Engineer: The target is an archaeal RNA 2',3'-cyclic phosphodiesterase, with this sequence: MRMFIAIDIGEREEIVDIEKKLEKIQGKIKLVEPWNVHLTLKFLGETEEELIPKIKEVMEKSVENVSPFSCSLIGIGAFPSMNYVRVIWMGLEDKGETKHIAQRLEEGLEVHGFKRERRKFTPHITIARVKSIKEKQEMKEFLQEHANTSFGKVDVNSIVLKKSELRKEGPVYETLVEVKL

The starting minibinder is: MKKYKSFSDISIEKLADAYLALPNPSYSTLEKSVRNFLIKNGYLPKDDKSPETKDKLDLVIDEVEESLYGF

A model of the two together, with the target as the first chain:
């Protein structure tokens, strides 16, 4: 089953509102359901169910001495670039807590055969996926307008192990493990 | 009698690695890379443009994008 470790963000008015603005841009844009919005800490890929207890132990160690913390949701950006928009994301700022947890997850999971991520960890929240854009300038103006917009704060009290099942209507997530801070 | 491989056997990681090796990634480049990989490896026929094949292709592309940008 496909698994990942994340911080659930969930449905928020600020996310619903910005997604409604994105929906008005001409093209084919698939919005992430607001209740599915999350920050990924570690992608595990196809993983055997028997590994769940070991993954849980690593998750517990990754948050050791980390207290519940607050993050700021700020800015809208795109991957891979403004000239080639595939993923539209909302930025997240903290005092380094998410990076610290992600690094400890990398180290602990490597012992169990999970590959290290080669990309630099940049905390972000995917809010939409772009299949086509009719007017490229319209998207650029949207991204520029919201590059530094504040979307409020989020309290982080746990990390979760989730499974992902891709269905015809989109991804379906299930929480397998929750580790409280 | 030609039988195509199951999409359940597709390595999303290999597809993502192949795409990242391209010099100038774009939307059309991503779709083309995924389609060409699936044809080359016996998952899809070369000239099938049916809606069913398009839906399956879009599903695989979404999985690849999760691997590329979900971190």
């Amino acid at each position: 089953m496909r698994m990942f470790i994340a911080i659930d963000i969930g449905e928020r008015e600020e996310i619903v509102d910005i997604e409604k603005k994105l929906e008005k841009i001409q093209g084919k844009i698939k919005l992430v359901e607001p209740w599915n919005v999350h920050l990924t800490l570690k992608f595990l890929g196809e993983t055997e169910e028997e590994l769940i207890p070991k993954i849980k132990e690593v998750m517990e160690k990754s948050v050791e001495n980390v207290s519940p913390f607050s993050c700021s949701l700020i800015g809208i950006g795109a991957f891979p670039s403004m000239n080639y928009v595939r993923v539209i994301w909302m930025g997240l700022e903290d005092k380094g807590e998410t990076k610290h947890i992600a690094q400890r997850l990398e180290e602990g999971l490597e012992v169990h055969g999970f590959k290290r991520e080669r990309r630099k960890f940049t905390p972000h929240i995917t809010i939409a996926r772009v299949k086509s854009i009719k007017e490229k300038q319209e998207m650029k103006e949207f991204l520029q307008e919201h590059a530094n917009t504040s979307f409020g704060k989020v309290d982080v009290n746990s990390i979760v192990l989730k499974k992902s099942e891709l269905r015809k209507e989109g991804p379906v997530y299930e929480t397998l493990v929750e580790v409280k801070l | 009698m030609k039988k195509y491989k199951s999409f359940s056997d597709i390595s999303i990681e290999k597809l993502a690695d192949a795409y990242l090796a391209l010099p100038n990634p774009s939307y059309s480049t991503l779709e083309k890379s995924v389609r060409n990989f699936l044809i080359k490896n016996g998952y899809l026929p070369k000239d099938d443009k049916s809606p069913e094949t398009k839906d399956k292709l879009d599903l695989v592309i979404d999985e690849v994008e999760e691997s590329l940008y979900g971190f």

Analyst: Every structure and binding outcome here is predicted, with nothing measured.

Engineer: F71I changes the binder's last residue, which rests against target L41, K42, E117 and F121. Tighter, looser or the same?

Analyst: Tighter, by prediction, so it becomes the running best. The pose shifts: I71 lies against target F4, T40 and F43, and its backbone hydrogen-bonds to target H38. The gain may owe as much to repositioning as to isoleucine itself.

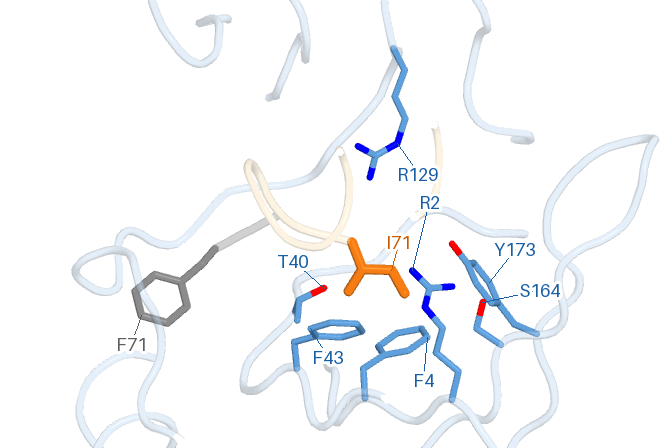
F71I near target F4, T40 and F43, with the old side chain gray, the new one orange and target residues blue. Dashes in these pictures mark polar contacts in a single prediction; the text counts only contacts that most of the models share.

Engineer: In helix 3, D55 and E66 form salt bridges with target K168 and R2, respectively. What is the verdict on D55E/E66L?

Analyst: Strongly unfavourable in the prediction, with no reliable pose. D55E keeps its charge, making the lost acid at 66 the likelier cause, though neither is tested alone.

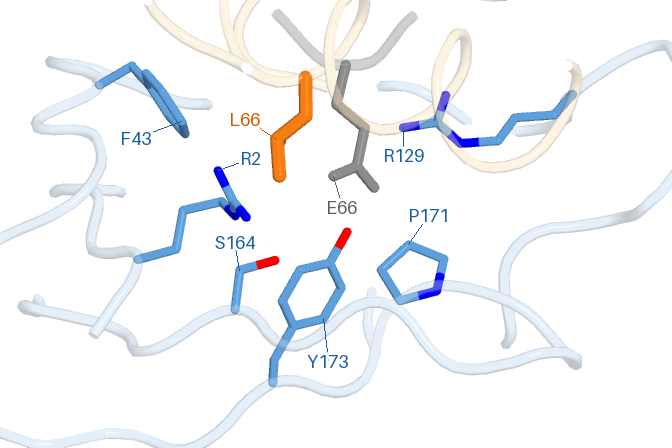
E66L near target R2, F43 and R129.

Engineer: Y27, in helix 2, touches target R86 and makes a backbone hydrogen bond to target Y84. L68, in helix 3, grazes target R119. Where does Y27H/L68F rank?

Analyst: Below the running best in predicted binding. H27 touches target Y84 and hydrogen-bonds to target R86, while F68's backbone bonds to target R119. Binder S67 loses a hydrogen bond to target R118, but the contacts offer no clear explanation.

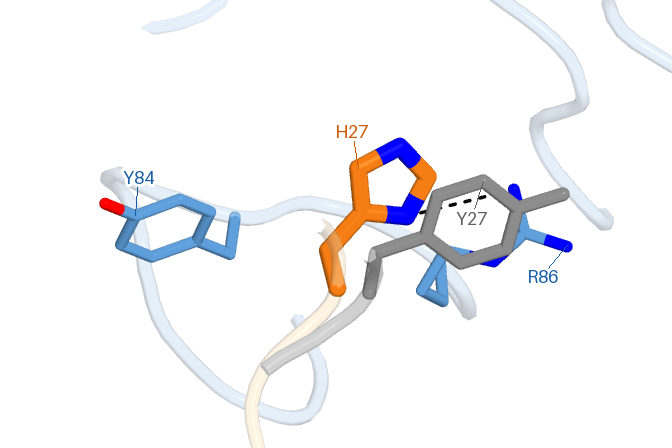
Y27H beside target Y84 and R86.

Engineer: E63, in helix 3, lies against target L166 and pairs with the charge of target R2. Is E63Y bad news?

Analyst: It's neutral news: predicted binding hardly moves, and the running best stays. Y63 touches both residues, with a backbone hydrogen bond replacing the salt bridge. Packing probably matters more than charge here.

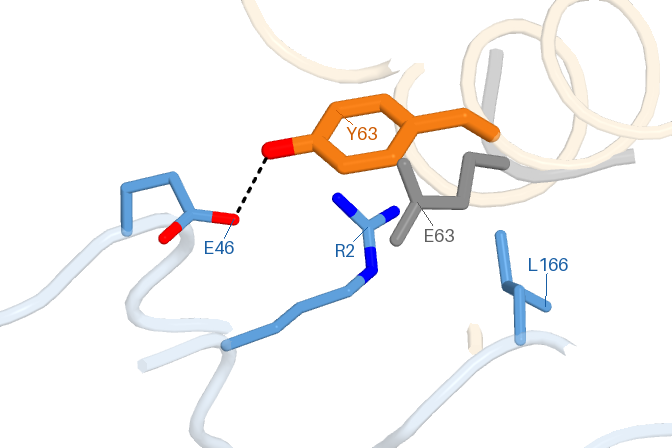
E63Y with target R2 and L166.

Engineer: D62, in helix 3, forms salt bridges with target K30 and K131. In the tail, G70's backbone bonds to target R129, and I71 sits against target F4, T40 and F43. Does D62Q/G70R/I71Q tighten binding?

Analyst: Predicted binding is far looser, and no dependable pose emerges. Removing an acid, adding a bulky cation near target arginine and making the tip polar could each contribute.

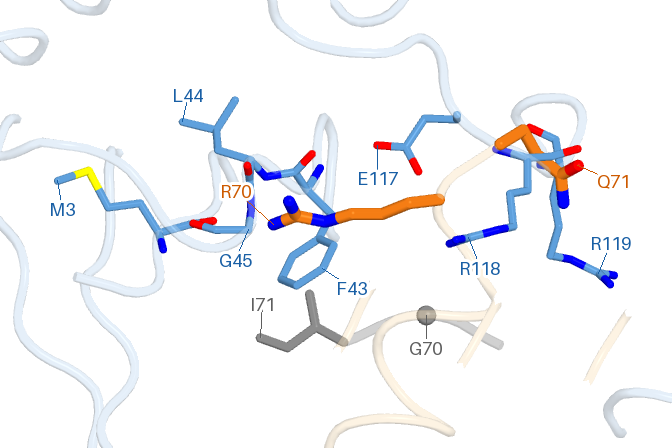
I71Q and G70R near target F43, E117, R118 and R119.

Engineer: P25, in the loop before helix 2, only brushes target Y84. L30, within that helix, has no lasting contact. Your verdict on P25M/L30I?

Analyst: Favourable; predicted binding rises, and both replacements carry forward. M25 settles against target P80 and Y84, and I30 against target R86. Added nonpolar packing plausibly helps, though the credit can't be divided.

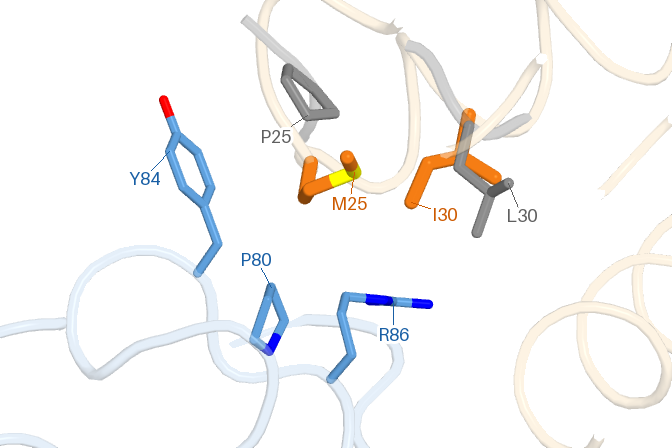
P25M and L30I with target P80, Y84 and R86.

Engineer: In helix 3, E65 pairs with target R86 and E66 with target R2. Y69 contacts target F79, P80 and V87. How does E65F/E66W/Y69I rank?

Analyst: Far below the running best, with no trustworthy pose predicted. It removes two acids facing arginines and an aromatic ring facing nonpolar residues, and any of those losses might matter.

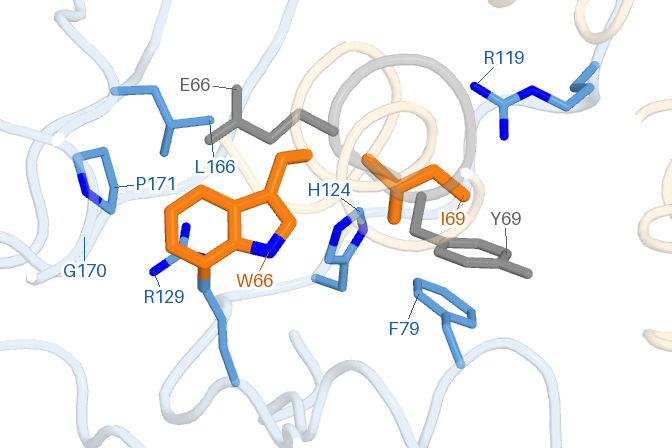
Y69I and E66W near target F79, H124, R129 and L166.

Engineer: I61, in helix 3, skims target R86, while I71 nestles among target F4, T40, F43 and Y173. Is I61Y/I71T bad news?

Analyst: Yes, predicted binding suffers badly. Y61 finds no stable partner. T71 still touches target F4 and F43 and hydrogen-bonds to target H38 and T40. Those bonds may not repay the lost nonpolar surface, but Y61 could also be responsible.

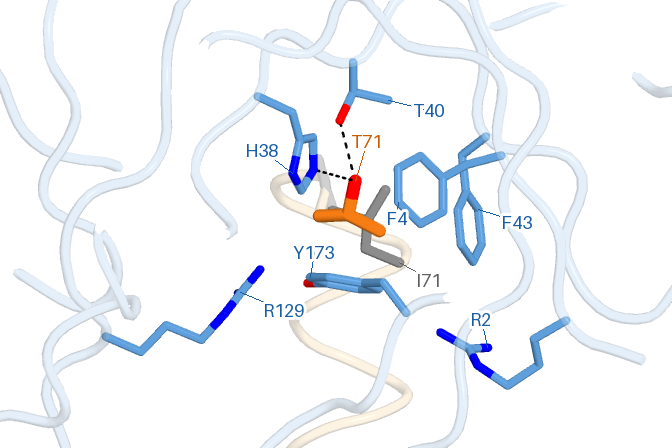
I71T among target F4, H38, T40 and F43.

Engineer: Take E65F alone, replacing the glutamate that lies along target R86 and pairs with it. Tighter or looser?

Analyst: Much looser by prediction, with no credible pose. This replacement suffices to disrupt the modelled complex, probably because a ring cannot supply the arginine's countercharge.

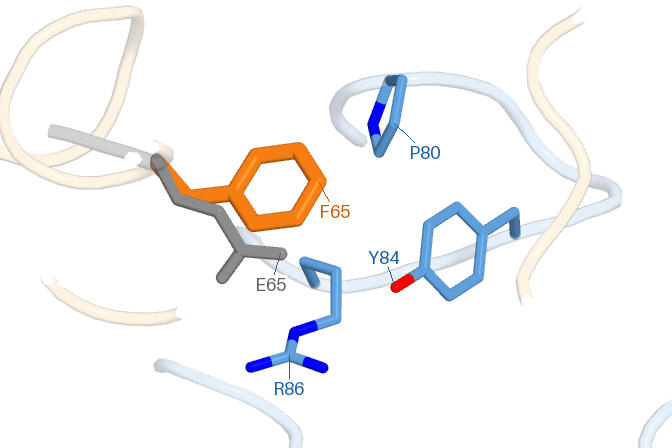
E65F near target P80, Y84 and R86.

Engineer: In helix 1, E13 and D17 form salt bridges with target K115 and R118, respectively. E66 pairs with target R2 and touches target L166. What about E13D/D17T/E66Q?

Analyst: Very unfavourable; computed binding falls steeply. D13 keeps its salt bridge, but T17 has no steady partner and Q66 merely grazes target R129. Losing two charge pairs is the likely cost.

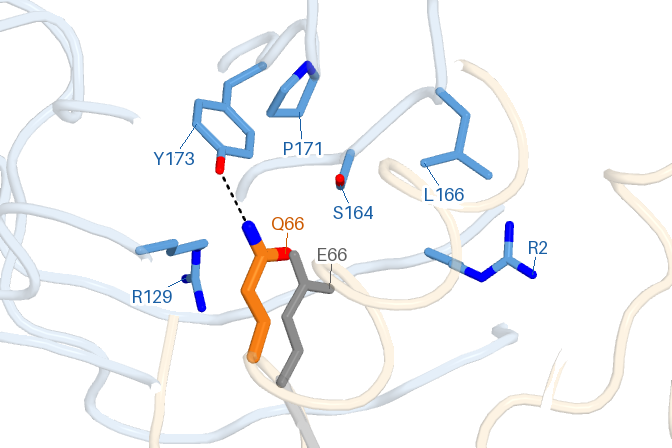
E66Q near target R2, R129 and L166.

Engineer: E13L/L59F/E66M replaces the acids paired with target K115 and R2, plus a helix 3 leucine against target L166 and R167. Where does it rank?

Analyst: Far below the running best in the prediction. F59 keeps the leucine's partners, L13 meets target F43, and M66 touches target R129 and P171. The new packing seemingly cannot replace the salt bridges.

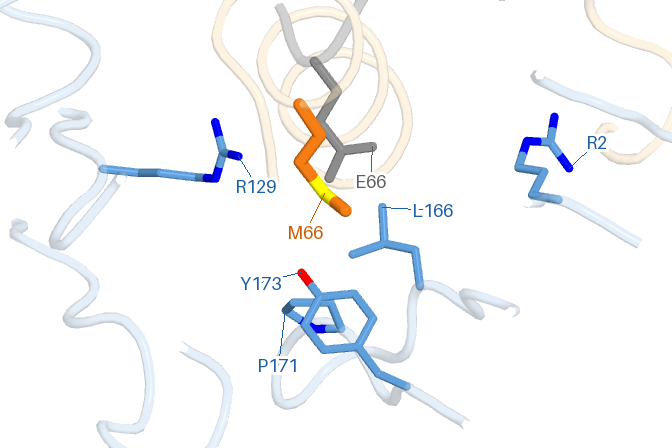
E66M near target R2, R129 and P171.

Engineer: E63 contacts target R2 and L166, S67 in the same helix touches target F43, and I71 lies among target F4, T40, F43 and Y173. Is E63M/S67A/I71F bad news?

Analyst: No, good news: predicted binding rises, making this the running best. M63 and A67 keep those partners, trading polarity for nonpolar surface, which may help. Phenylalanine returns at 71, now against target T126 and R129, away from its starting site. Binder D62 also gains a salt bridge with target R129. No single replacement can claim the gain.

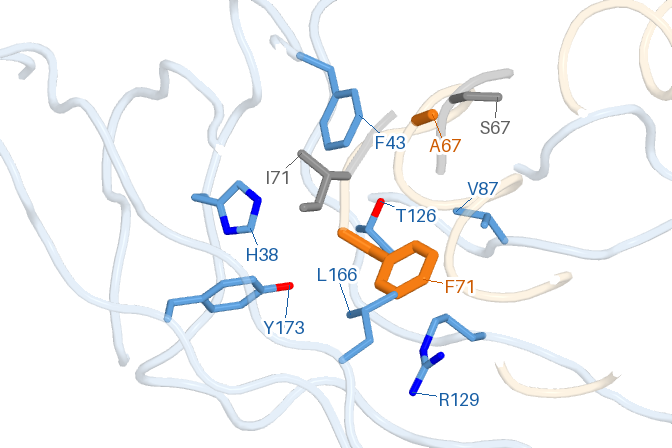
I71F and S67A with target F43, T126, R129 and Y173.

Engineer: Y19, in helix 1, has only a glancing contact with target R86. Is Y19F tighter, looser or the same?

Analyst: Far looser, as modelled. F19 makes no lasting contact, and binder M25 comes away from target P80 and Y84. The hydroxyl may help position that loop, but direct contacts don't explain so large a drop.

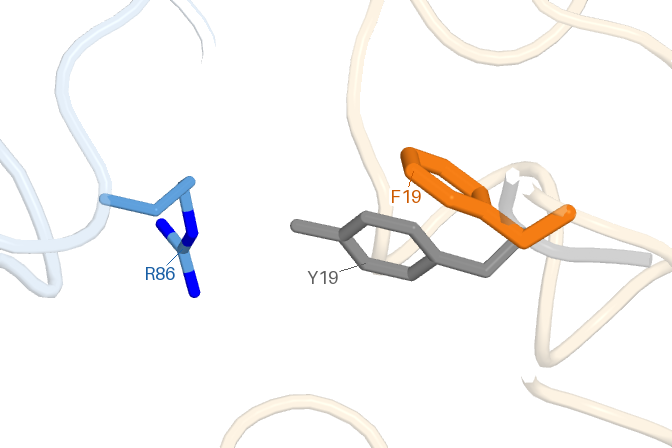
Y19F with target R86.

Engineer: E65R reverses the charge that pairs with target R86. Your verdict?

Analyst: Strongly unfavourable in the prediction, with no convincing pose. The two arginines presumably repel each other.

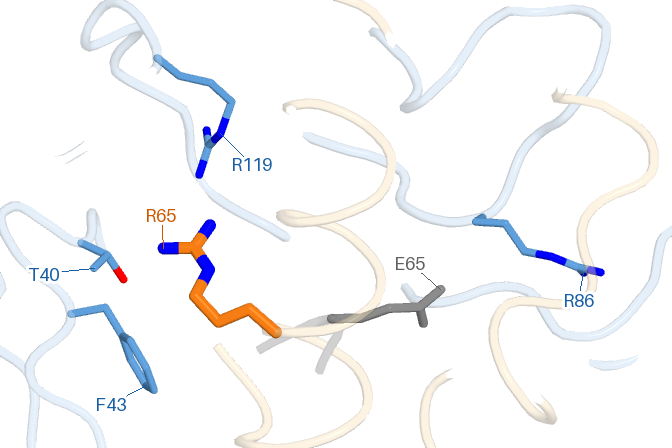
E65R with target F43, R86 and R119.

Engineer: Y19 grazes target R86, E65 pairs with it, and Y69 rests on target F79 and V87. How does Y19Q/E65D/Y69L rank?

Analyst: Far below the running best in predicted binding. Q19 has no stable contact, yet D65 keeps the salt bridge and L69 both packing partners. Keeping that charge is not enough here. The lost Y19 is a suspect, given Y19F, though the shorter side chains may also matter.

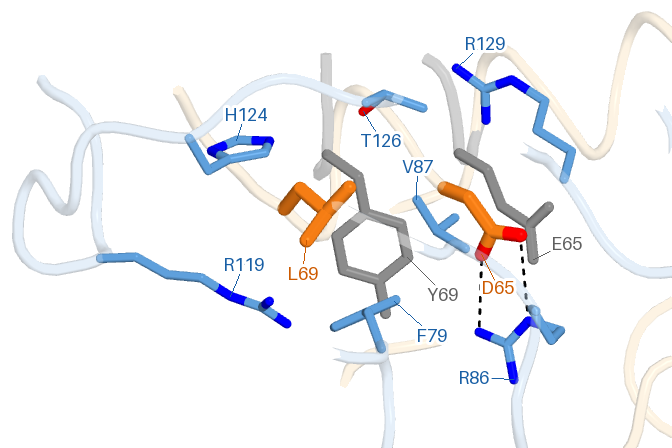
Y69L and E65D near target F79, R86 and V87.

Engineer: L59 lies against target L166 and R167, and A67 against target F43. Is L59K/A67R bad news?

Analyst: Yes, predicted binding suffers severely, and no reliable pose remains. Both put positive charge at packing sites on an already basic surface, which probably disfavours docking.

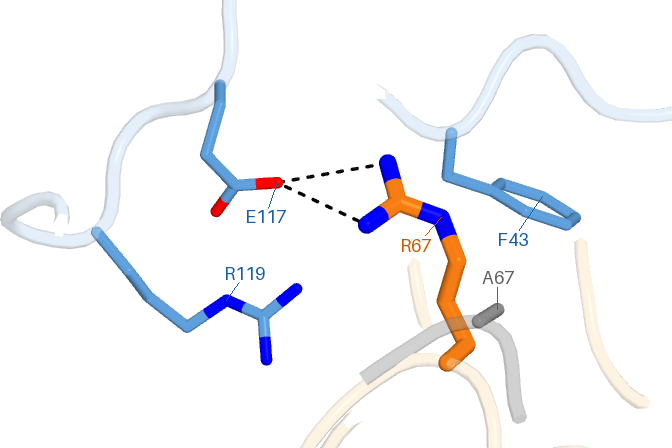
A67R near target F43, E117 and R119.

Engineer: Which design is best overall?

Analyst: The one carrying P25M/L30I/E63M/S67A, with position 71 back at phenylalanine. It is predicted to bind far better than the start, with a confidently modelled interface: MKKYKSFSDISIEKLADAYLALPNMSYSTIEKSVRNFLIKNGYLPKDDKSPETKDKLDLVIDMVEEALYGF

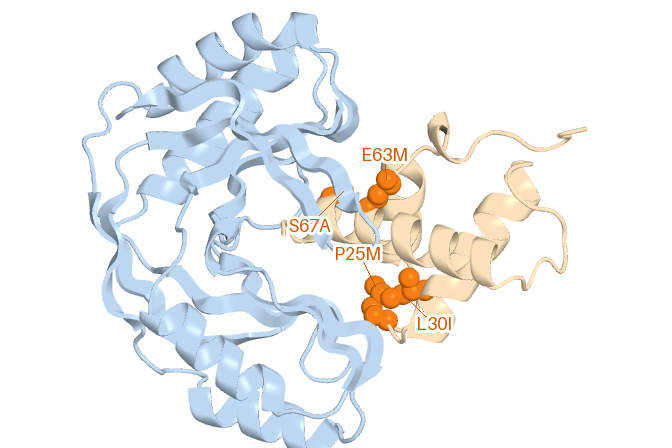
The final complex, with the target pale blue, the binder pale orange and side chains differing from the start as orange spheres.

Engineer: So what does this target want?

Analyst: The predictions favour acids facing its basic residues, interspersed with nonpolar packing. Helix 3 carries most of the interface. The clearest case is binder E65 against target R86. Binder E66 against target R2 also looks important, although it never changes alone. Binder E13, D55, D58 and D62 add salt bridges to target K115, K168, K131 and R129, respectively.

For packing, the predictions favour binder L59 and M63 against target L166, A67 against target F43, and Y69 against target F79 and V87. Binder M25 and I30 extend the interface across target P80, Y84 and R86. Position 71 suits isoleucine or phenylalanine, depending on context, and Y19 is worth keeping despite its slight contact.

They argue against removing the acid at binder 65 and, less firmly because those replacements come in groups, against losing the acid at 66, making 71 polar, or adding positive charge at 59, 67 or 70.